The target is the flavin prenyltransferase UbiX.

Target sequence: MKRRIVVAITGASGAIYAKLLLEKLQQLSSLIDQVAVVMSDNAKQVWQFELDNDDYQKIPFKFYTKTDFMAPFASGSARFDTMVIIPCSMGTLGRIASGVSDDLVTRAADVILKERRKLILVARDMPFNLIHIRNMQTVTEAGGIICPAVPSYYSKPKTIEDVAMTVVNRVIDLMGLENDSYRWNEE

Starting minibinder sequence: GDDDDLSDPFNPNSPLMQEYDKGLDKTLEKYYERALAGDVKEAVELLLAAIRMINSYYLRYAAKQ

Structure prediction before any mutation:
């Protein structure tokens, strides 16, 4: 059955991870019925600053703002099976861990957790303070998955894109999509 | 150059980077397996171990600057 996926892009550093994930999801279109993207204004500014373009405007998925509570994935009935927050800011992590559902990103995450569906947070900060760590523990206890945005060199990456793809490939694997390019412990 | 410094956490030839990379990868893989299986208590323990590894390596690198 084709998948329905929510991708949320927050204002944390790491726009390249979001870009590469969305490009990969386009390549996997035969497995996917729908990708819905939530991208904040802060995330657009970070993308423009880090990547020196506005190519998020050219991505062929439907985009929603943080305030669009009419979005289908704001309820469980739309059967979105997976949500990825990439990159996930520590503020977004904290709101999810506290059960605060006051924007579309946190509302969608709450729905995914409540329905016992897959929530993946690509956590980007370094170092992590004690509050960050406790929030990650809470999300794990609630059934979410913390995927730290830390590259692996096991695949011998050659470019900045290859380095970032080590994180993105892990996300693809966690989503349960087929990926013939990388696995954590089988390369 | 600074890129040739074997204590640099981003130098791929560093003994510290090689040990860190392998240990972190193994710990995270176990975390994902336990989290996906719903083994919450073990998943939390493995997550905390992985995050301590990340922080420890970052702080060690920062202390050498």

All structures and binding outcomes here are computed by a model, and none has been measured.

## Trial 1

The starting design is the incumbent, the design to beat. What does V44I + Y58R do to it?

Prediction: The modelled interaction stays about the same, and the incumbent stands. In the binder's second helix, the longer Ile44 keeps valine's contacts with target Gln137 and Thr140 and also reaches Glu141. Arg58 still lies against target Met126 but gives up tyrosine's contact with Pro127. The changes may each be tolerated, or they may offset one another.

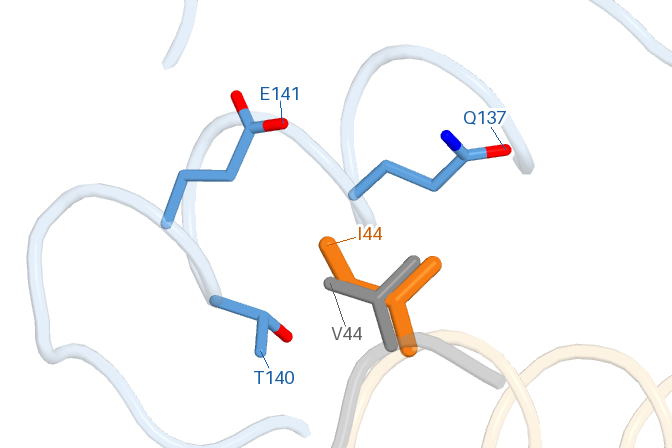
V44I beside target Gln137, Thr140 and Glu141, with the old side chain gray, the new one orange and target residues blue. Throughout, dashed lines are the polar contacts of just the one model drawn; some don't hold up in repeat predictions, and the text doesn't count them.

## Trial 2

How does E29N + L47Y, with a change in each helix, compare?

Prediction: The pair is expected to hurt and is dropped. Binder Asn29 hydrogen-bonds to target Arg170, where glutamate had no steady partner. Tyr47 meets target Met136 and Ile146 as leucine did, but the binder's Ile51 loses Met136 and its Tyr58 loses Pro127. The bulky ring may disturb the surrounding fit.

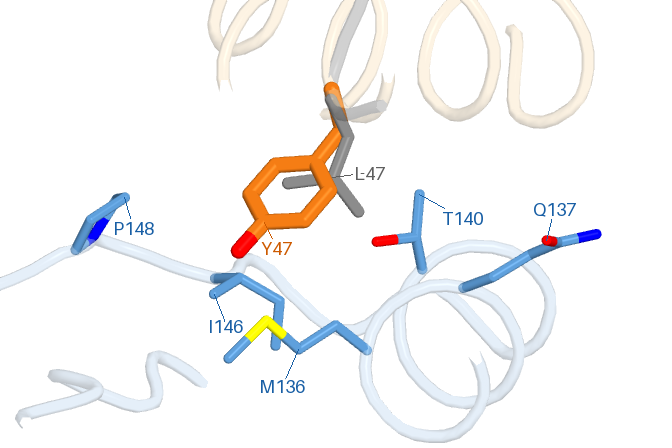
L47Y among target Met136, Gln137, Thr140, Ile146 and Pro148.

## Trial 3

What about L24S + L47I?

Prediction: There is no clear gain or loss, so the incumbent stays. Binder Leu24 only grazed target Val150, so serine has little to forfeit. Ile47 keeps target Ile146 while losing Met136, which suggests that a similarly sized aliphatic side chain can serve here.

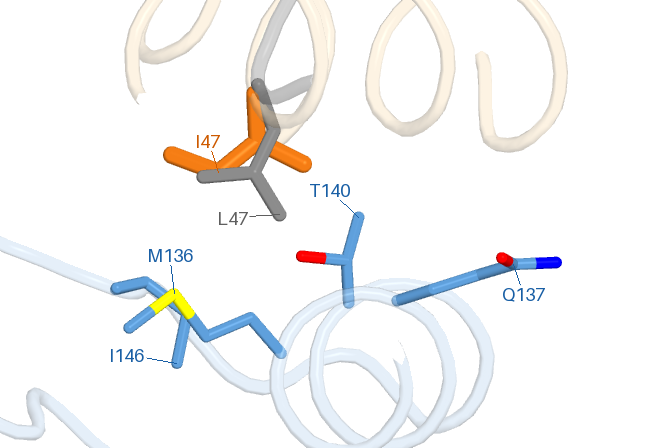
L47I near target Met136, Gln137, Thr140 and Ile146.

## Trial 4

Does D25V + L47F help or hurt?

Prediction: The modelled interaction gets weaker, and neither change is kept. Binder Val25 cannot make aspartate's hydrogen bond to target Ser152 and merely brushes that residue and Arg170. Phe47 retains target Met136 and Ile146. Both aromatics tried at 47 accompany losses, hinting at limited room, though neither is tested alone.

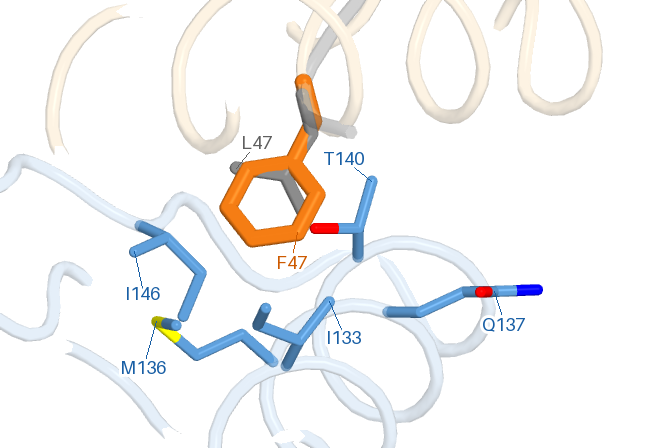
L47F with target Ile133, Met136, Gln137, Thr140 and Ile146.

## Trial 5

What follows from Y32R + I51Q + Y58L?

Prediction: A large predicted loss rules the set out. The model cannot place this binder reliably, so only the old contacts offer clues. Binder Tyr32 covered target Ile145, Cys147, Arg170 and Leu174, Ile51 sat against Phe128, Ile133 and Met136, and Tyr58 lay on Met126 and Pro127. Arginine and glutamine probably suit the first two, largely hydrophobic, sites poorly.

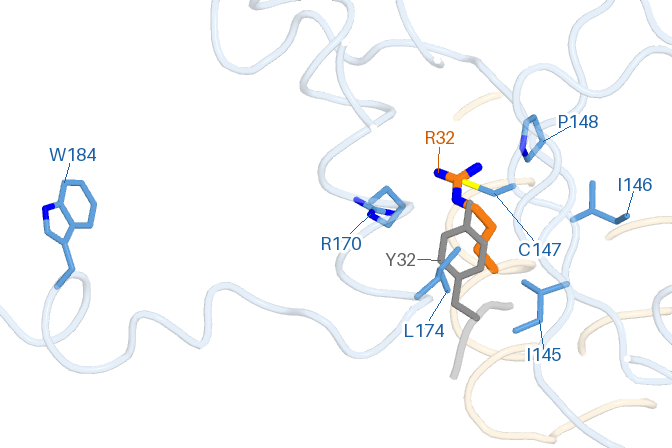
Y32R and the target surface around Ile145, Cys147, Arg170 and Leu174.

## Trial 6

How does the first helix take Y31R + Y32M + A35P?

Prediction: These changes are predicted to impair binding severely and are discarded. No dependable pose emerges. Binder Tyr31 had rested on target Thr140 and Ile146, hydrogen-bonding to the former and to the latter's backbone. Its ring goes along with Tyr32's, while proline, replacing an alanine that skimmed target Ile145, may bend the helix.

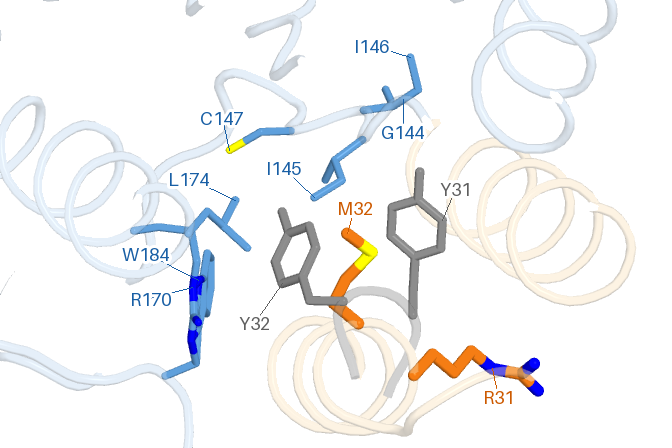
Y31R + Y32M laid onto the earlier design's pose, near target Ile145, Ile146, Arg170 and Leu174.

## Trial 7

What happens with M17F + D21E, a turn apart in the first helix?

Prediction: The modelled interaction gets stronger, and this design becomes the incumbent. Binder Phe17 takes over methionine's contact with target Tyr153, offering an aromatic partner for that ring. Glu21 preserves aspartate's contact and backbone hydrogen bond with Tyr153, and its extra length reaches target Ser152 and Tyr154. Either change could contribute to a closer fit along this loop.

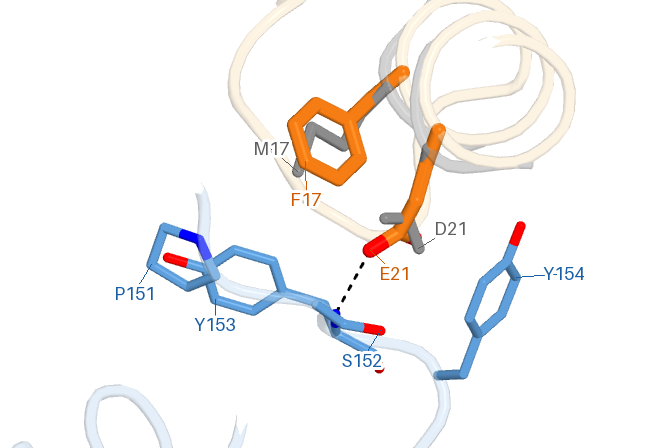
M17F + D21E beside target Pro151, Ser152, Tyr153 and Tyr154.

## Trial 8

With Phe17 and Glu21 in place, what does D25M + V44A + I54A do?

Prediction: The trio is expected to help, and all three changes enter the new incumbent. Binder Met25 lies along target Val150 and Ser152, whereas aspartate was touching Tyr154. Ala44 trades target Gln137 for Glu141 while keeping Thr140. Ala54 loses isoleucine's contact with target Pro148 and only skims Met126.

Meanwhile, the binder's Leu48 gains target Ile133 and Gln137. Smaller side chains may let the second helix settle differently, although methionine's hydrophobic reach could also explain the gain.

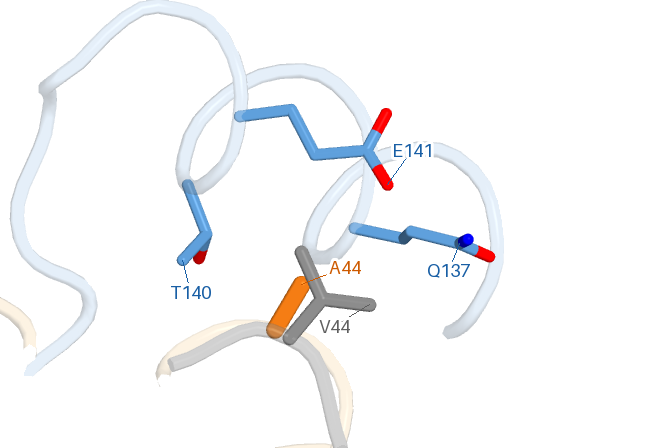
V44A facing target Gln137, Thr140 and Glu141.

## Trial 9

How does the second helix respond to A44N + L47A + N55Y?

Prediction: The modelled interaction gets far weaker, and the incumbent stays. The variant has no reliable placement. Binder Ala47 is probably too short to cover target Met136 and Ile146, and Asn44 adds polar bulk by Thr140 and Glu141. Tyr55 removes the amide of an asparagine that touched target Pro127 and hydrogen-bonded to the Phe128 backbone. Any of these could matter.

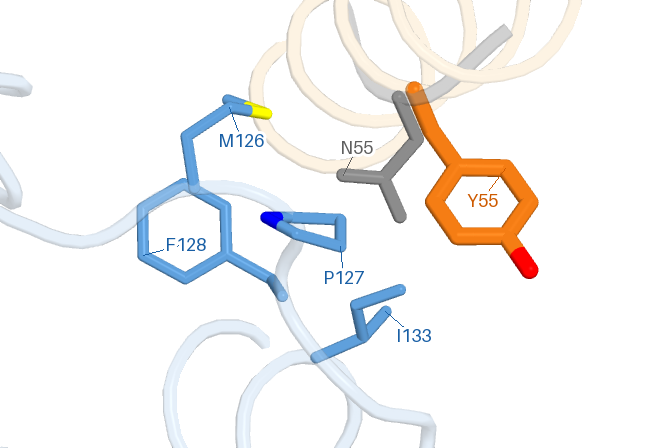
N55Y laid onto the earlier design's pose, near target Met126, Pro127, Phe128 and Ile133.

## Trial 10

What is the effect of V40K + I51V + N55E?

Prediction: The result is a large predicted loss, and nothing carries forward. Binder Lys40 keeps valine's contact with target Glu141 and adds Gly143, but the shorter Val51 loses Met136. Glu55 loses target Pro127 and the hydrogen bond to the Phe128 backbone, and the binder's Tyr58 lets go of Met126 and Pro127. This end of the helix appears to loosen.

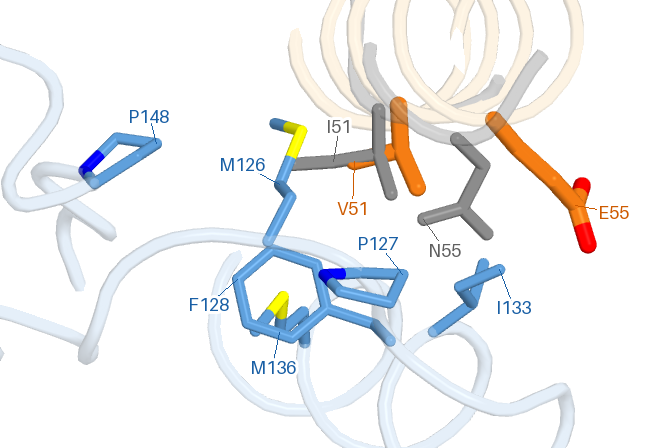
I51V + N55E near target Met126, Pro127, Phe128, Ile133 and Met136.

## Trial 11

Where does Y31S + V40H + Y58L leave the design?

Prediction: It is expected to hurt, so the incumbent holds. Binder Ser31 has no steady contact, whereas tyrosine lay on target Ile146 and hydrogen-bonded to its backbone. His40 touches target Glu141 and now Gly143, and Leu58 retains Met126 and Pro127. The lost reach at 31 is a plausible cause, though the salt bridge the incumbent makes between binder Glu29 and target Arg170 also disappears.

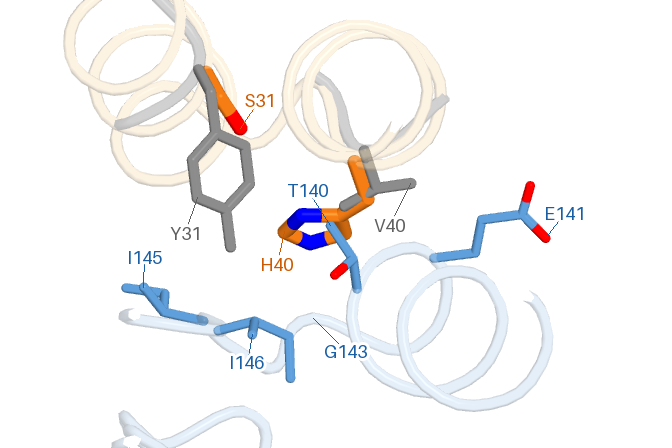
Y31S + V40H near target Thr140, Glu141, Gly143, Ile145 and Ile146.

## Trial 12

What does I51V + N55S do?

Prediction: The modelled interaction gets weaker, and the pair is set aside. Binder Val51 again holds target Phe128 and Ile133 but misses Met136. Ser55, shorter than asparagine, loses target Pro127 and the Phe128 backbone hydrogen bond. The binder's Leu48 and Leu59 shed contacts too, suggesting that this stretch depends on side chains with enough reach.

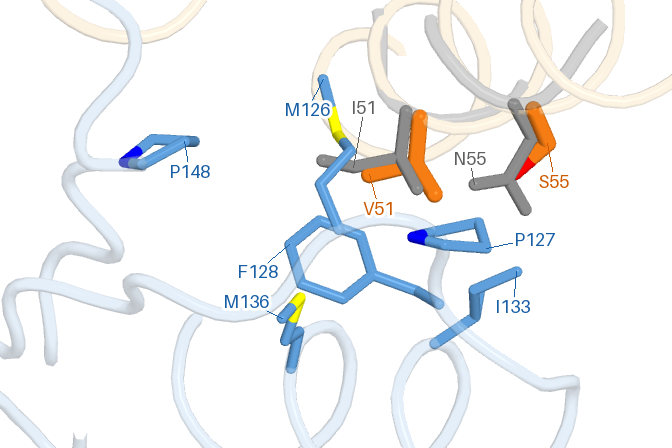
I51V + N55S with target Pro127, Phe128, Ile133 and Met136.

## Trial 13

How does L24P + L36F fare in the first helix?

Prediction: Binding is predicted to be greatly impaired, and both changes are dropped. Binder Phe36 gives up leucine's contact with target Ile145 and only brushes Lys118 and Leu174. Pro24 makes no steady contact, while the binder's Glu21 loses target Tyr153 and its Met25 loses Val150. Since serine at 24 was tolerated in trial 3, proline may act by distorting the helix.

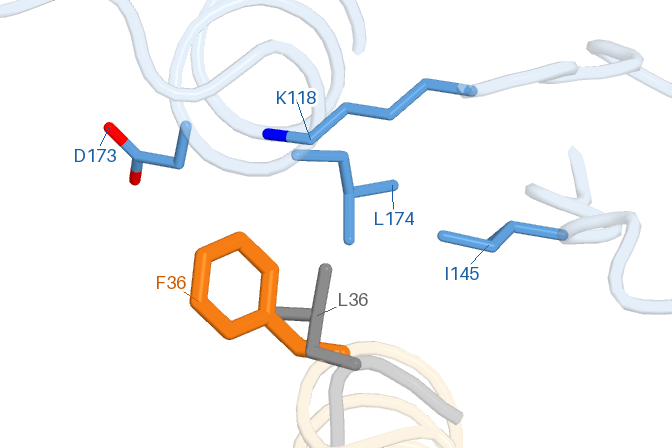
L36F near target Lys118, Ile145, Asp173 and Leu174.

## Trial 14

Is E21W + Y58R a gain or a loss?

Prediction: It is a predicted loss, leaving the incumbent in place. Binder Trp21 spreads over target Ser152, Tyr153 and Tyr154, and the backbone hydrogen bond shifts from Tyr153 to Pro151. The binder's Met25 loses target Val150 and Ser152, perhaps crowded by the large ring. Arg58 only grazes target Met126 and Pro127, but that change caused no evident harm in trial 1, putting more suspicion on tryptophan.

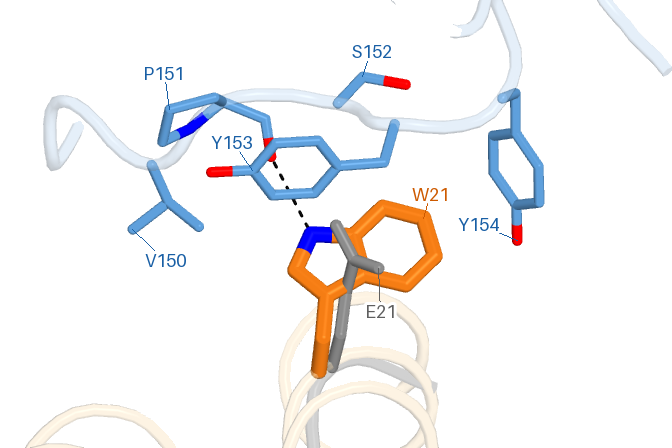
E21W along target Val150, Pro151, Ser152, Tyr153 and Tyr154.

## Trial 15

What comes of E29D + A35L + Y58L?

Prediction: The modelled interaction gets weaker, so the set is not kept. Binder Asp29 preserves the salt bridge to target Arg170, and Leu58 keeps Met126 and Pro127. Leu35 makes fuller contact with target Ile145 than alanine did, but the binder's Tyr32 loses that residue and its Leu47 loses Met136. The contacts give no clear explanation.

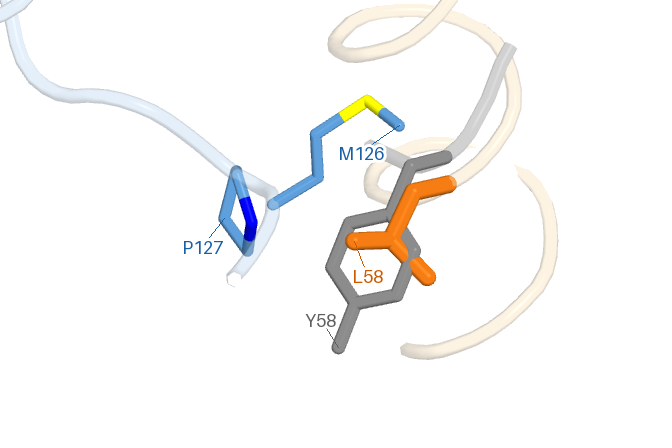
Y58L beside target Met126 and Pro127.

## Trial 16

How does V40K + N55S compare with the incumbent?

Prediction: The pair is expected to hurt badly and is discarded. Binder Lys40 touches target Glu141 and Gly143 but brings its positive charge close to Arg116. Ser55 again lacks the hydrogen bond to the backbone of target Phe128. Trial 12 also carried Ser55 and lost less, so charge repulsion may add to the damage.

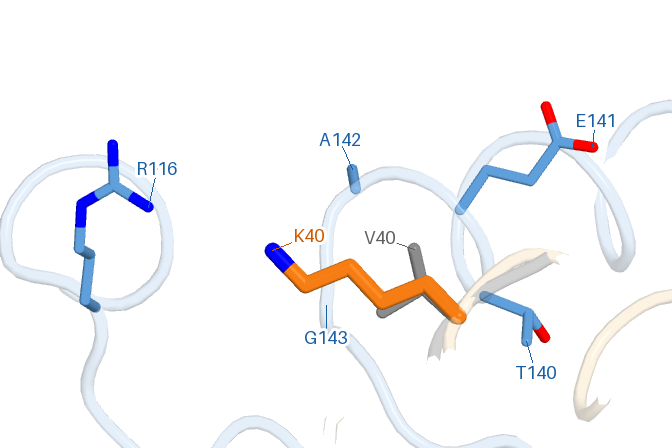
V40K near target Arg116, Thr140, Glu141 and Gly143.

## Trial 17

What does E21M + Y32E + N55I bring?

Prediction: A large predicted loss keeps the incumbent in place. With no trustworthy pose, the new contacts are unknown. The side chains of binder Met21 and Ile55 are poor substitutes for residues that hydrogen-bonded to the target backbone at Tyr153 and Phe128. Glu32 might complement target Arg170, but it puts a charge where tyrosine covered hydrophobic Ile145 and Leu174.

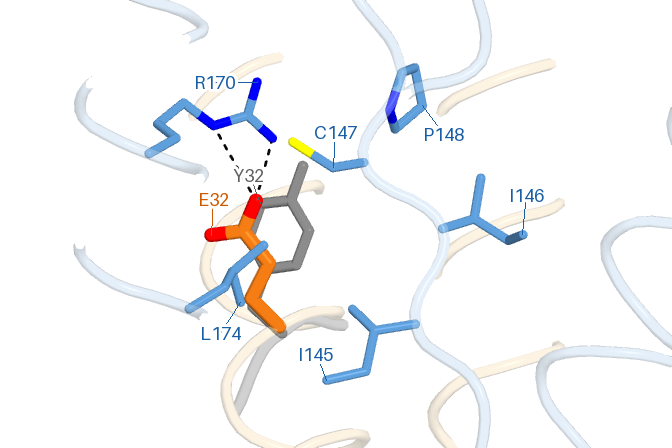
Y32E with target Ile145, Cys147, Arg170 and Leu174.

## Trial 18

What happens with F17E + A43S + N55S?

Prediction: The modelled interaction gets much weaker, and the changes are dropped. Binder Glu17 loses phenylalanine's contact with target Tyr153, and the binder's Pro12 loses that ring too. Ser43 brushes target Thr140 just as alanine did, while Ser55 forfeits Pro127 and the Phe128 hydrogen bond. Losing a hold on two separate target loops may explain the size of the drop.

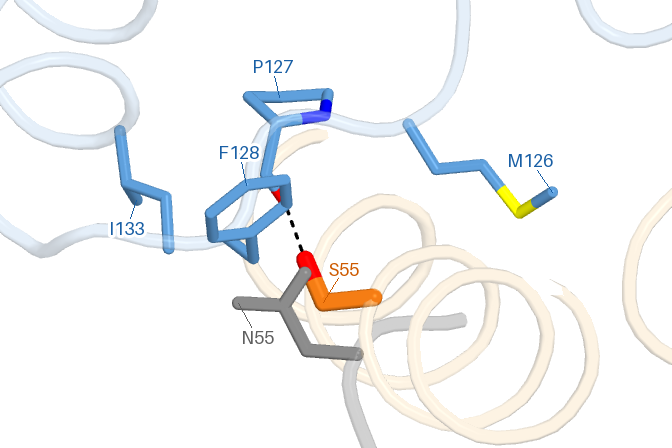
N55S near target Met126, Pro127, Phe128 and Ile133.

## What the predictions favor

The best design overall comes from trial 8 and carries M17F + D21E + D25M + V44A + I54A. It is predicted to bind better than the start, with a confidently modelled interface.

Final sequence: GDDDDLSDPFNPNSPLFQEYEKGLMKTLEKYYERALAGDVKEAAELLLAAIRMANSYYLRYAAKQ

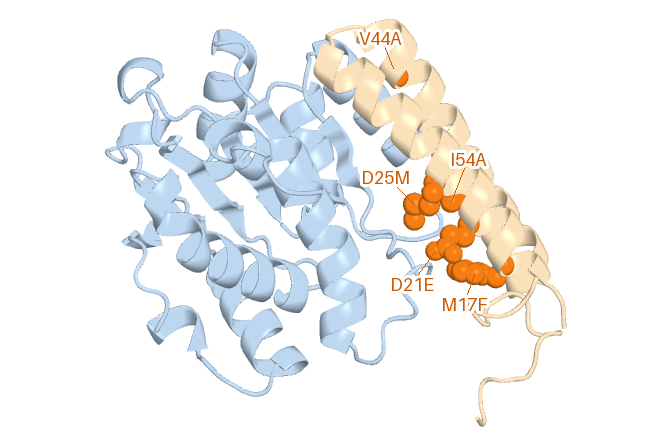
The final complex, with the target pale blue, the binder pale orange and side chains that differ from the start as orange spheres.

Because the changes come in groups, preferences at single positions are inferences. Along the target loop from Val150 to Tyr154, the predictions favor binder Phe17 against Tyr153, Glu21 bonded to its backbone, and a long hydrophobic Met25 over Val150. Further along the first helix, they favor keeping Tyr31 on target Ile146 and Tyr32 over Ile145, Arg170 and Leu174, supported by Leu36 and an acidic residue at 29.

On the second helix, the predictions favor medium-sized aliphatic side chains: leucine or isoleucine at 47 against target Ile146, and isoleucine at 51 against Phe128, Ile133 and Met136. Alanine suffices at binder positions 44 and 54. Binder Asn55, which hydrogen-bonds to the backbone of target Phe128, is worth keeping, since every variant replacing it shows a predicted loss. Tyrosine remains a reasonable choice at 58, beside target Met126 and Pro127.

The predictions argue against proline within the binder's first helix, charged replacements at 17, 31 or 32, tryptophan at 21, aromatics at 47, and lysine at 40 near the target's Arg116.